# Reading a nanobody's interface with RsfS, one replacement at a time

The target was the ribosomal silencing factor RsfS from Tissierellia.

Target sequence: MANLQEQIQAITQACQDKKASDIDVLPVGKMTSLTEYFVLASGNSTAQVDAIADAVIEKMEDLGIEPSHRQGQREARWIVLDFGDVIVHIFHREERDYYGLERLWKKDREEDHEED

Starting nanobody, numbered sequentially along the chain: QVQLVESGGGLVQPGGSLRLSCVDSRSLSRYNPYNWYRQAPGKERELVAALIVFDIPKYADSVKGRFTISRDNAKNTVYLQMRDLKPEDTAVYYCNLREPGSRAEDPWGQGTQVTVSS

The two are predicted to dock like this:
């Protein structure tokens, strides 16, 4: 099975191949015990968001990895792909700021310095 | 039809504690964010706390360190544990969820009133 870094690289490459914007890799393992990383990506249209998701699934399939959960692809506004240690979130750009996931990453790093 | 029912509010002295409950008639999902909002009279509804996907908590700066969001899947319930309550926490508290793949906003429930006064 491809290691975690190889998985993240495959996911980010798939996003790049489909011209995704705002590709971010967030180490979330300190915030939850359920996974290690989020990978965020955005598309400008539902067609692009759907294509990004398909590319990610295909790239991970090449590594022998299937998602254990897929949600949101029919509407293609916010798609979640759960690969176990990596969760991929693909947003239409209008949805990207809804939960402020990037800001969550910044706040948690500041909290780490302050000792939880 | 989705129904989220808030409860657990009440009248409490400054420095006191309350635990709010948000019961979802369906099973909870780690992929669905659950949010607590509050609205004081004459003010806009504001986000207070959320369980973002995979139980990652997020808090408004005004409640950070005092409020804790959690869930109990066996009871289909999301909790907001509020400690060190202050008069400015007085508001009606609402819960809601946002599902990946859904654009429809769920209707707001009646909420639960929290009043902090001496």
């Amino acid at each position: 099975m491809a290691n975690l870094q190889e998985q993240i690289q495959a996911i980010t490459q798939a996003c790049q191949d489909k011209k995704a914007s705002d590709i971010d890799v967030l180490p979330v393992g300190k915030m939850t015990s359920l996974t290690e990383y989020f990978v965020l990506a955005s598309g400008n249209s539902t067609a692009q968001v759907d294509a990004i998701a398909d590319a990610v699934i295909e790239k991970m399939e090449d590594l022998g990895i299937e998602p254990s959960h897929r949600q949101g692809q029919r509407e293609a506004r916010w798609i979640v792909l759960d690969f176990g240690d990596v969760i991929v979130h693909i947003f239409h750009r209008e949805e990207r700021d809804y939960y402020g996931l990037e800001r969550l990453w910044k706040k948690d790093r500041e909290e780490d310095h302050e000792e939880d | 039809q989705v129904q989220l029912v808030e409860s657990g509010g009440g009248l409490v002295q400054p420095g006191g504690s309350l635990r709010l409950s948000c019961v979802d008639s369906r099973s909870l999902s780690r992929y669905n964010p659950y949010n607590w909002y509050r609205q004081a009279p004459g003010k806009e509804r504001e986000l207070v706390a959320a369980l973002i996907v995979f139980d990652i908590p997020k808090y408004a700066d005004s409640v950070k360190g005092r409020f804790t969001i959690s869930r109990d899947n066996a009871k289909n319930t999301v909790y907001l544990q509020m400690r060190d309550l202050k008069p400015e926490d007085t508001a009606v508290y609402y819960c809601n969820l946002r599902e990946p793949g859904s654009r429809a906003e769920d209707p707001w429930g009646q909420g639960t009133q929290v009043t902090v006064s001496s």

Nothing here was measured in an experiment: all structures and effects on binding are computational predictions.

## CDR1 and CDR3 at the target's sheet

The first round combined Y31R in the nanobody's CDR1 with G101Y in CDR3, and predicted affinity fell sharply. In the starting design, our first baseline, Y31 lay against the target's strand residues H69, V80 and D82 and hydrogen-bonded to D82. G101 only grazed target G72, E75 and W78. The variant could not be placed reliably on the target, so its contacts were unknown, and neither replacement could be blamed individually.

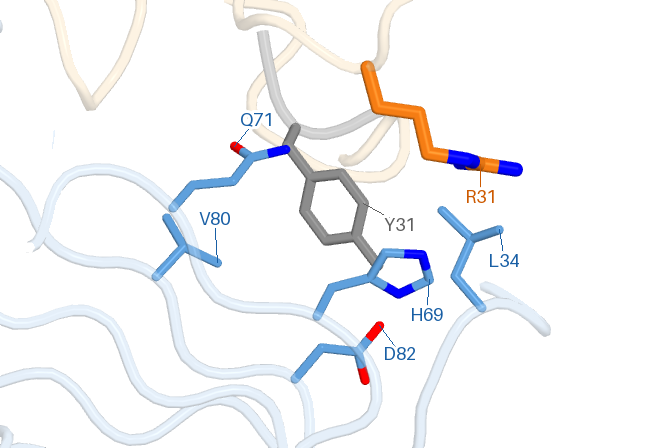
Y31R beside target H69, V80 and D82, with the old side chain in gray, the new one in orange and target residues in blue. The close-ups each come from a single predicted structure, whose polar contacts are dashed; some don't hold up in repeat predictions, and the text doesn't count them.

With N32L, in CDR1, predicted affinity fell. The asparagine had formed a hydrogen bond to target Q71, which a leucine side chain cannot do. A greasy group may have been unwelcome beside that polar residue, but the variant's binding position was too uncertain to tell.

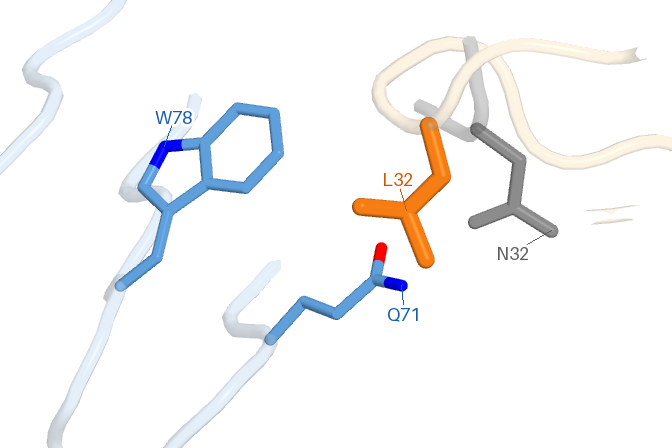
N32L with target Q71 and W78.

Pairing P33Y in CDR1 with P100D in CDR3 lowered predicted affinity steeply. Binder P33 had rested on target W78 and Y99. Binder P100 had sat against target Q71, W78 and V80, with a backbone hydrogen bond to Q71. No dependable complex emerged. Tyrosine may have been too bulky, or aspartate costly to bury on a largely nonpolar patch, but the round could not separate the two.

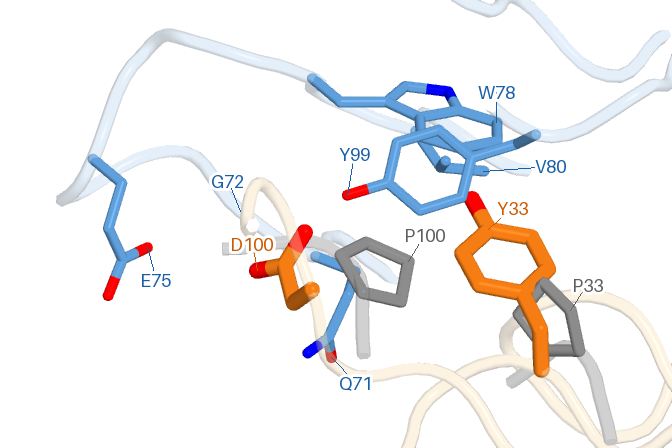
P33Y and P100D among target Q71, W78, V80 and Y99.

Y31L brought a large drop in predicted affinity, and left the nanobody without a well-defined placement. Leucine kept some hydrophobic character but offered neither a flat ring for target H69 and V80 nor a hydroxyl for D82. Hydrophobicity alone seemed insufficient here.

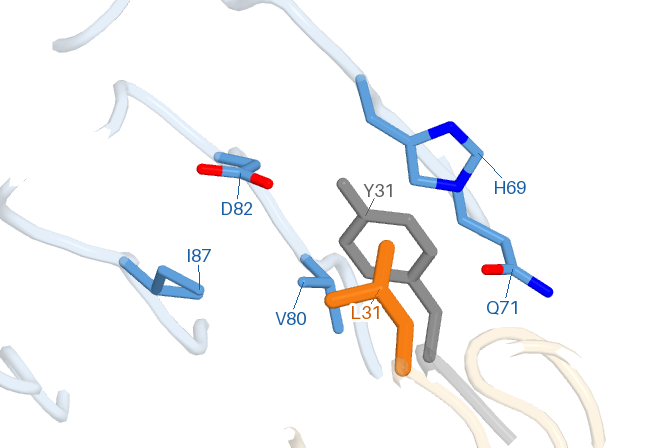
Y31L near target H69, V80 and D82.

Predicted affinity also fell sharply with Y31M, again with no trustworthy model of the complex. Methionine can bend to fit many nonpolar surfaces, but that flexibility apparently could not replace tyrosine's ring and its hydrogen bond to target D82.

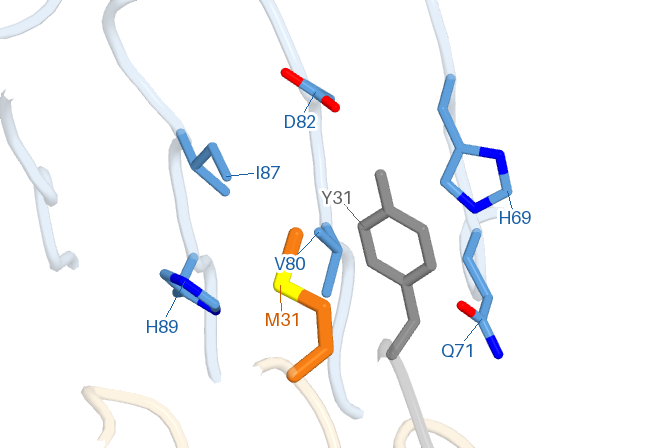
Y31M facing target H69, V80, D82 and I87.

## Around the three binding loops

P57T, in CDR2, left predicted affinity about the same. The proline had only brushed target M31 and L104, and the threonine made no lasting contact, suggesting a peripheral position. Elsewhere, binder R103 lost its packing and salt bridge with target E95, at no evident net cost. The baseline kept its proline.

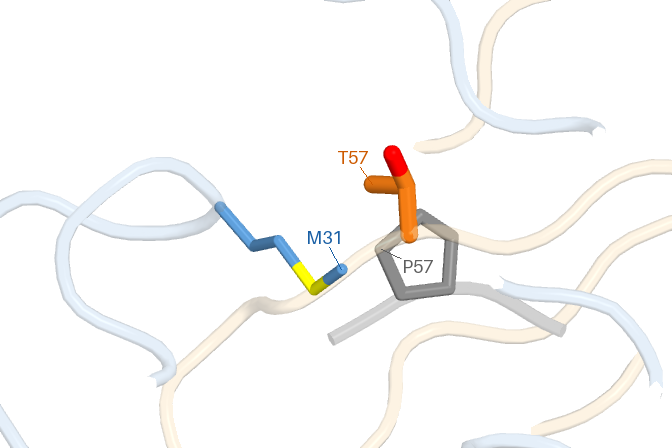
P57T next to target M31.

When Y31R was combined with R103E in CDR3, predicted affinity plunged. Binder R103 had formed a salt bridge with target E95 while lying against the similarly charged target R77. Glutamate could in principle trade that repulsion for attraction, though it would then repel E95. With the tyrosine's contacts also removed and no reliable complex to inspect, the effect of the charge reversal remained unknown.

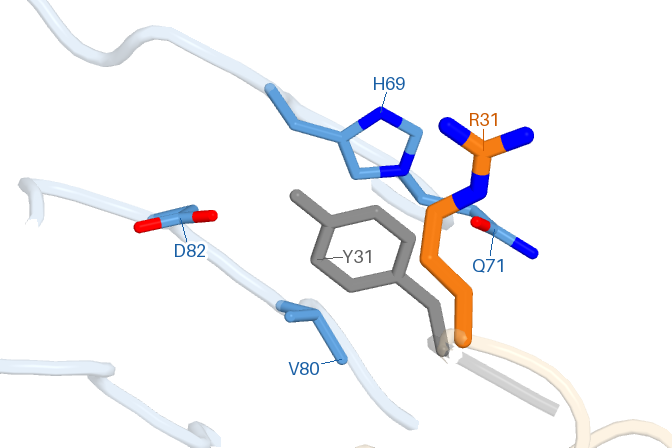
Y31R near target H69, V80 and D82, with the variant overlaid on the earlier design's pose.

Y31F reduced predicted affinity, though less than leucine or methionine had. Phenylalanine is tyrosine without the hydroxyl, so it kept the ring but could not hydrogen-bond to target D82. Its placement was uncertain too, but the comparison suggested that ring and hydroxyl each contributed.

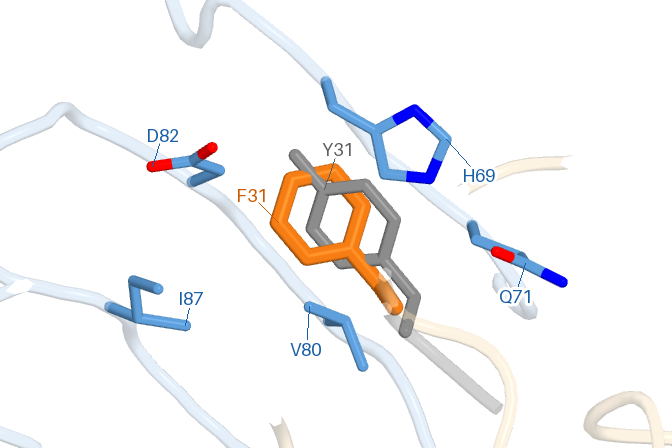
Y31F beside target H69, V80 and D82.

Predicted affinity declined with G101L, and the binding geometry became unclear. The binder's glycine had made only glancing contact with target G72, E75 and W78, which did not necessarily mean there was space to fill. Leucine may have crowded the site, or CDR3 may have needed glycine's backbone freedom.

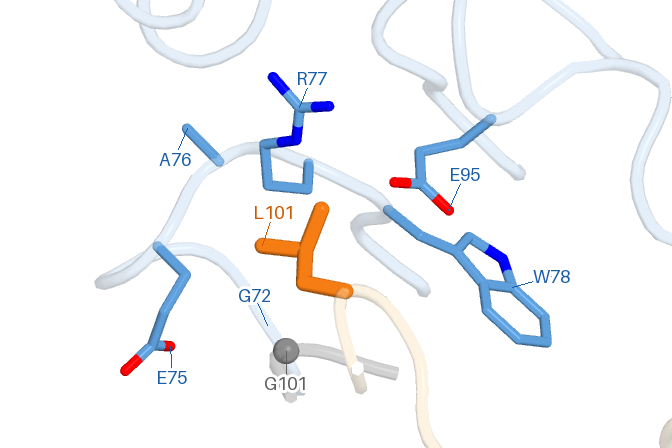
G101L near target G72, E75 and W78, with the variant superimposed on the earlier design's pose.

The CDR2 replacement K58L made no real difference to predicted affinity. Lysine had hydrogen-bonded to the backbone of target Y99 and leaned on target L104, whereas leucine lay against the target's R103. Binder F54 gained contact with target D82, while binder P100 lost touch with target V80 and the binder's own R103 stopped packing against target E95. These changes may have cancelled out, and K58 stayed.

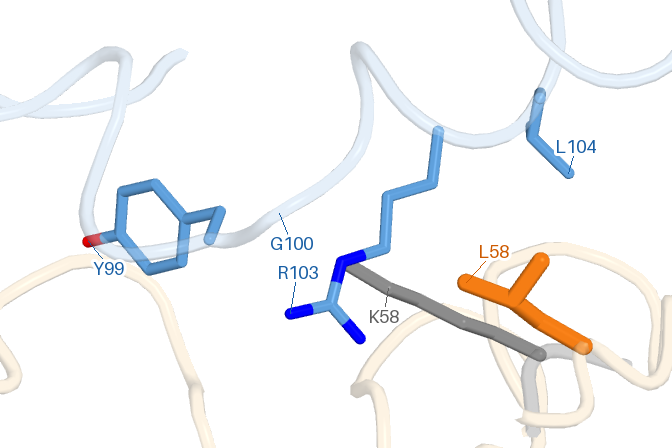
K58L with target Y99, R103 and L104.

Y31K sent predicted affinity far down. Lysine might in principle pair with the negative charge of target D82, but the variant had no credible binding position. A thin, charged chain was probably a poor substitute for a ring covering target H69 and V80.

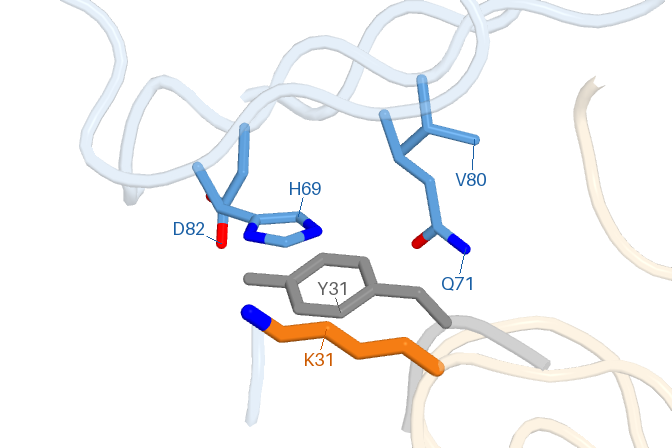
Y31K near target H69, V80 and D82.

## CDR2 and CDR3 at the hydrophobic patches

With F54M, in CDR2, predicted affinity rose. Methionine kept the phenylalanine's backbone hydrogen bond to target T32 and nestled against the same target residues, L34, T35 and I87. Farther away, binder K64 moved away from the like charge of target K107, and binder R103 lost its packing with target E95. The contacts did not clearly explain the gain, though a flexible chain may have fitted this surface better than a rigid ring. This design became the baseline.

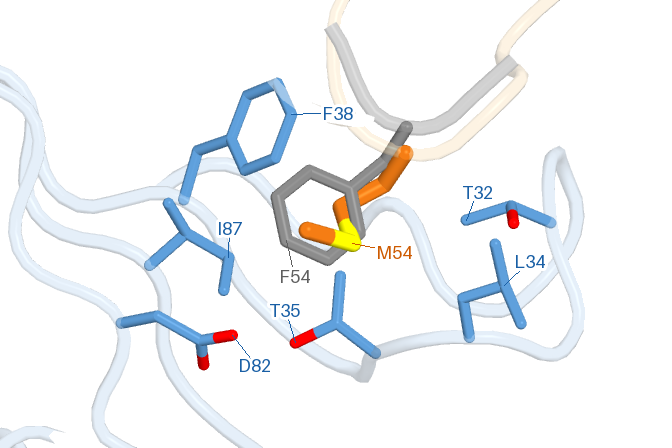
F54M among target T32, L34, T35 and I87.

On that baseline, P100F lowered predicted affinity. The binder's phenylalanine touched target Q71, W78 and V80 just as proline had, but the backbone hydrogen bond to Q71 disappeared. Proline's compact, constrained ring probably held CDR3 in a shape that allowed both packing and bonding.

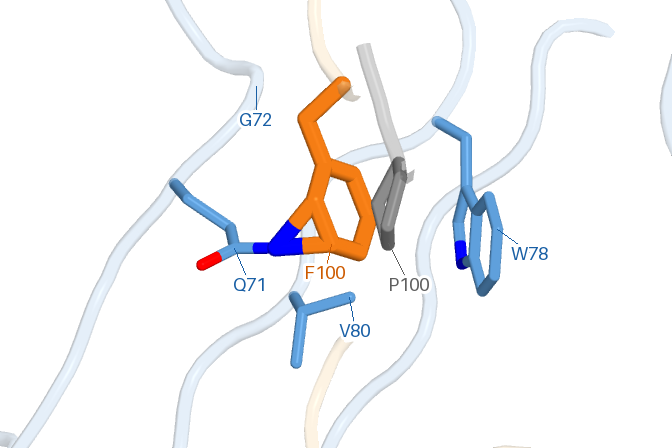
P100F against target Q71, W78 and V80.

R30M in CDR1 and I52L in CDR2 were introduced together, and predicted affinity went up. Binder position 30 only skimmed target L34, whether as arginine or methionine. At position 52, isoleucine had contacted target L104 in the baseline, while leucine met target L101. Leucine's different branching may have suited this hydrophobic stretch, or removing the arginine may have helped, but neither was tested alone. Both were carried into the new baseline.

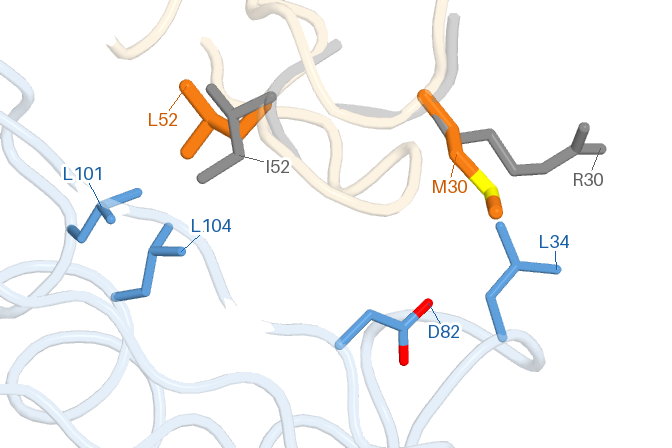
I52L and R30M with target L34, L101 and L104.

## CDR1 and the aromatic side chains

Y31R, this time on its own, caused a steep fall in predicted affinity. The baseline's tyrosine had lain against target H69 and D82 and hydrogen-bonded to D82, while the arginine variant could not be positioned reliably. As with lysine, a positive charge apparently could not stand in for the ring and hydroxyl. This replacement might well have accounted for the losses in both earlier pairs containing it.

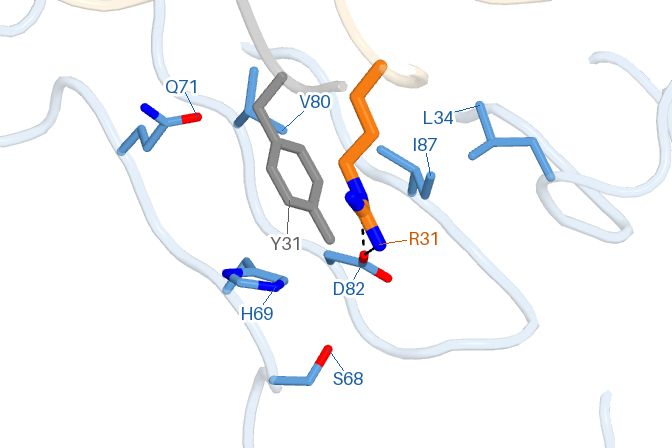
Y31R with target H69, V80 and D82.

Predicted affinity fell when P33I in CDR1 was paired with D55T in CDR2. The binder's isoleucine kept proline's contact with target W78 and added L101. Binder D55 had rested against target L34, whereas threonine only grazed target M31 and T32. Binder Y31 gained contact with target V80, and binder K58 formed a salt bridge with target D108. However, binder N32 lost its hydrogen bond to target Q71, and binder V53 came away from target W78 and H89, which may have outweighed the gains.

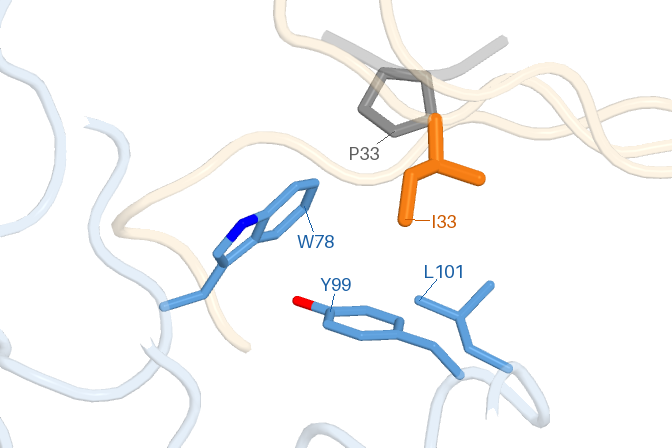
P33I near target W78, Y99 and L101.

P33I alone raised predicted affinity. Where the baseline's proline touched only target W78, isoleucine reached both W78 and Y99, probably covering the aromatic pair more fully. Binder Y31 again gained target V80, and binder N32 again lost its bond to target Q71, so that bond was dispensable here. This time binder V53 kept its contacts, pointing to D55T as the likely source of the previous round's loss. P33I was kept.

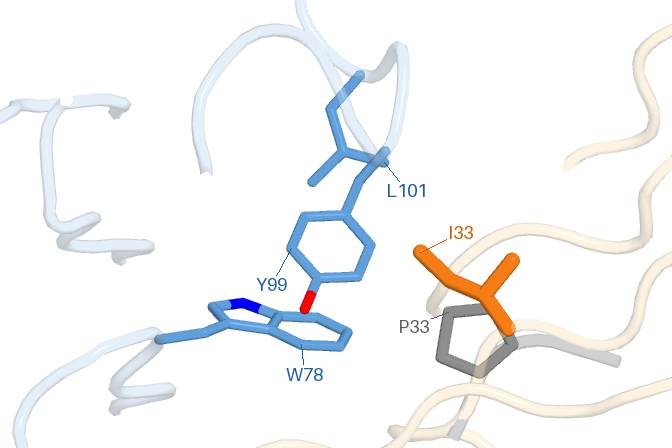
P33I alongside target W78, Y99 and L101.

## What RsfS wants from a binder

The best design carried R30M, P33I, I52L and F54M. Its predicted affinity was far above that of the starting nanobody, and its interface was modelled with confidence.

Final sequence: QVQLVESGGGLVQPGGSLRLSCVDSRSLSMYNIYNWYRQAPGKERELVAALLVMDIPKYADSVKGRFTISRDNAKNTVYLQMRDLKPEDTAVYYCNLREPGSRAEDPWGQGTQVTVSS

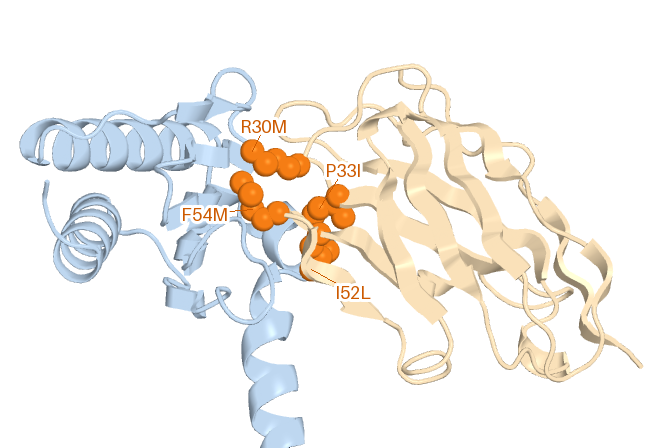
The final complex, with the target in pale blue, the binder in pale orange and side chains that differ from the start as orange spheres.

Above all, the predictions favor tyrosine at binder position 31, with its ring against target H69 and V80 and a hydrogen bond to D82. Phenylalanine lowered predicted affinity, and aliphatic or positively charged side chains lowered it much further. In CDR3 they favor P100, which met target Q71, W78 and V80 while bonding to Q71 through its backbone, followed by glycine at 101.

Around these anchors, the models favor medium-sized hydrophobic side chains. Binder I33 covered target W78 and Y99, and binder M54 fitted against target L34, T35, F38 and I87. Binder L52, tested only together with M30, met target L101 and L104. Binder V53 and I56, never varied, flanked target F38 and completed the patch.

The polar contacts gave a mixed picture. Binder K58's hydrogen bond and binder R103's salt bridge were each lost in a variant with little predicted change, while the bridge from binder D61 to target K107 went untested. The predictions argue against replacing Y31, putting phenylalanine at 100 or leucine at 32 or 101, and exchanging D55 for threonine alongside I33.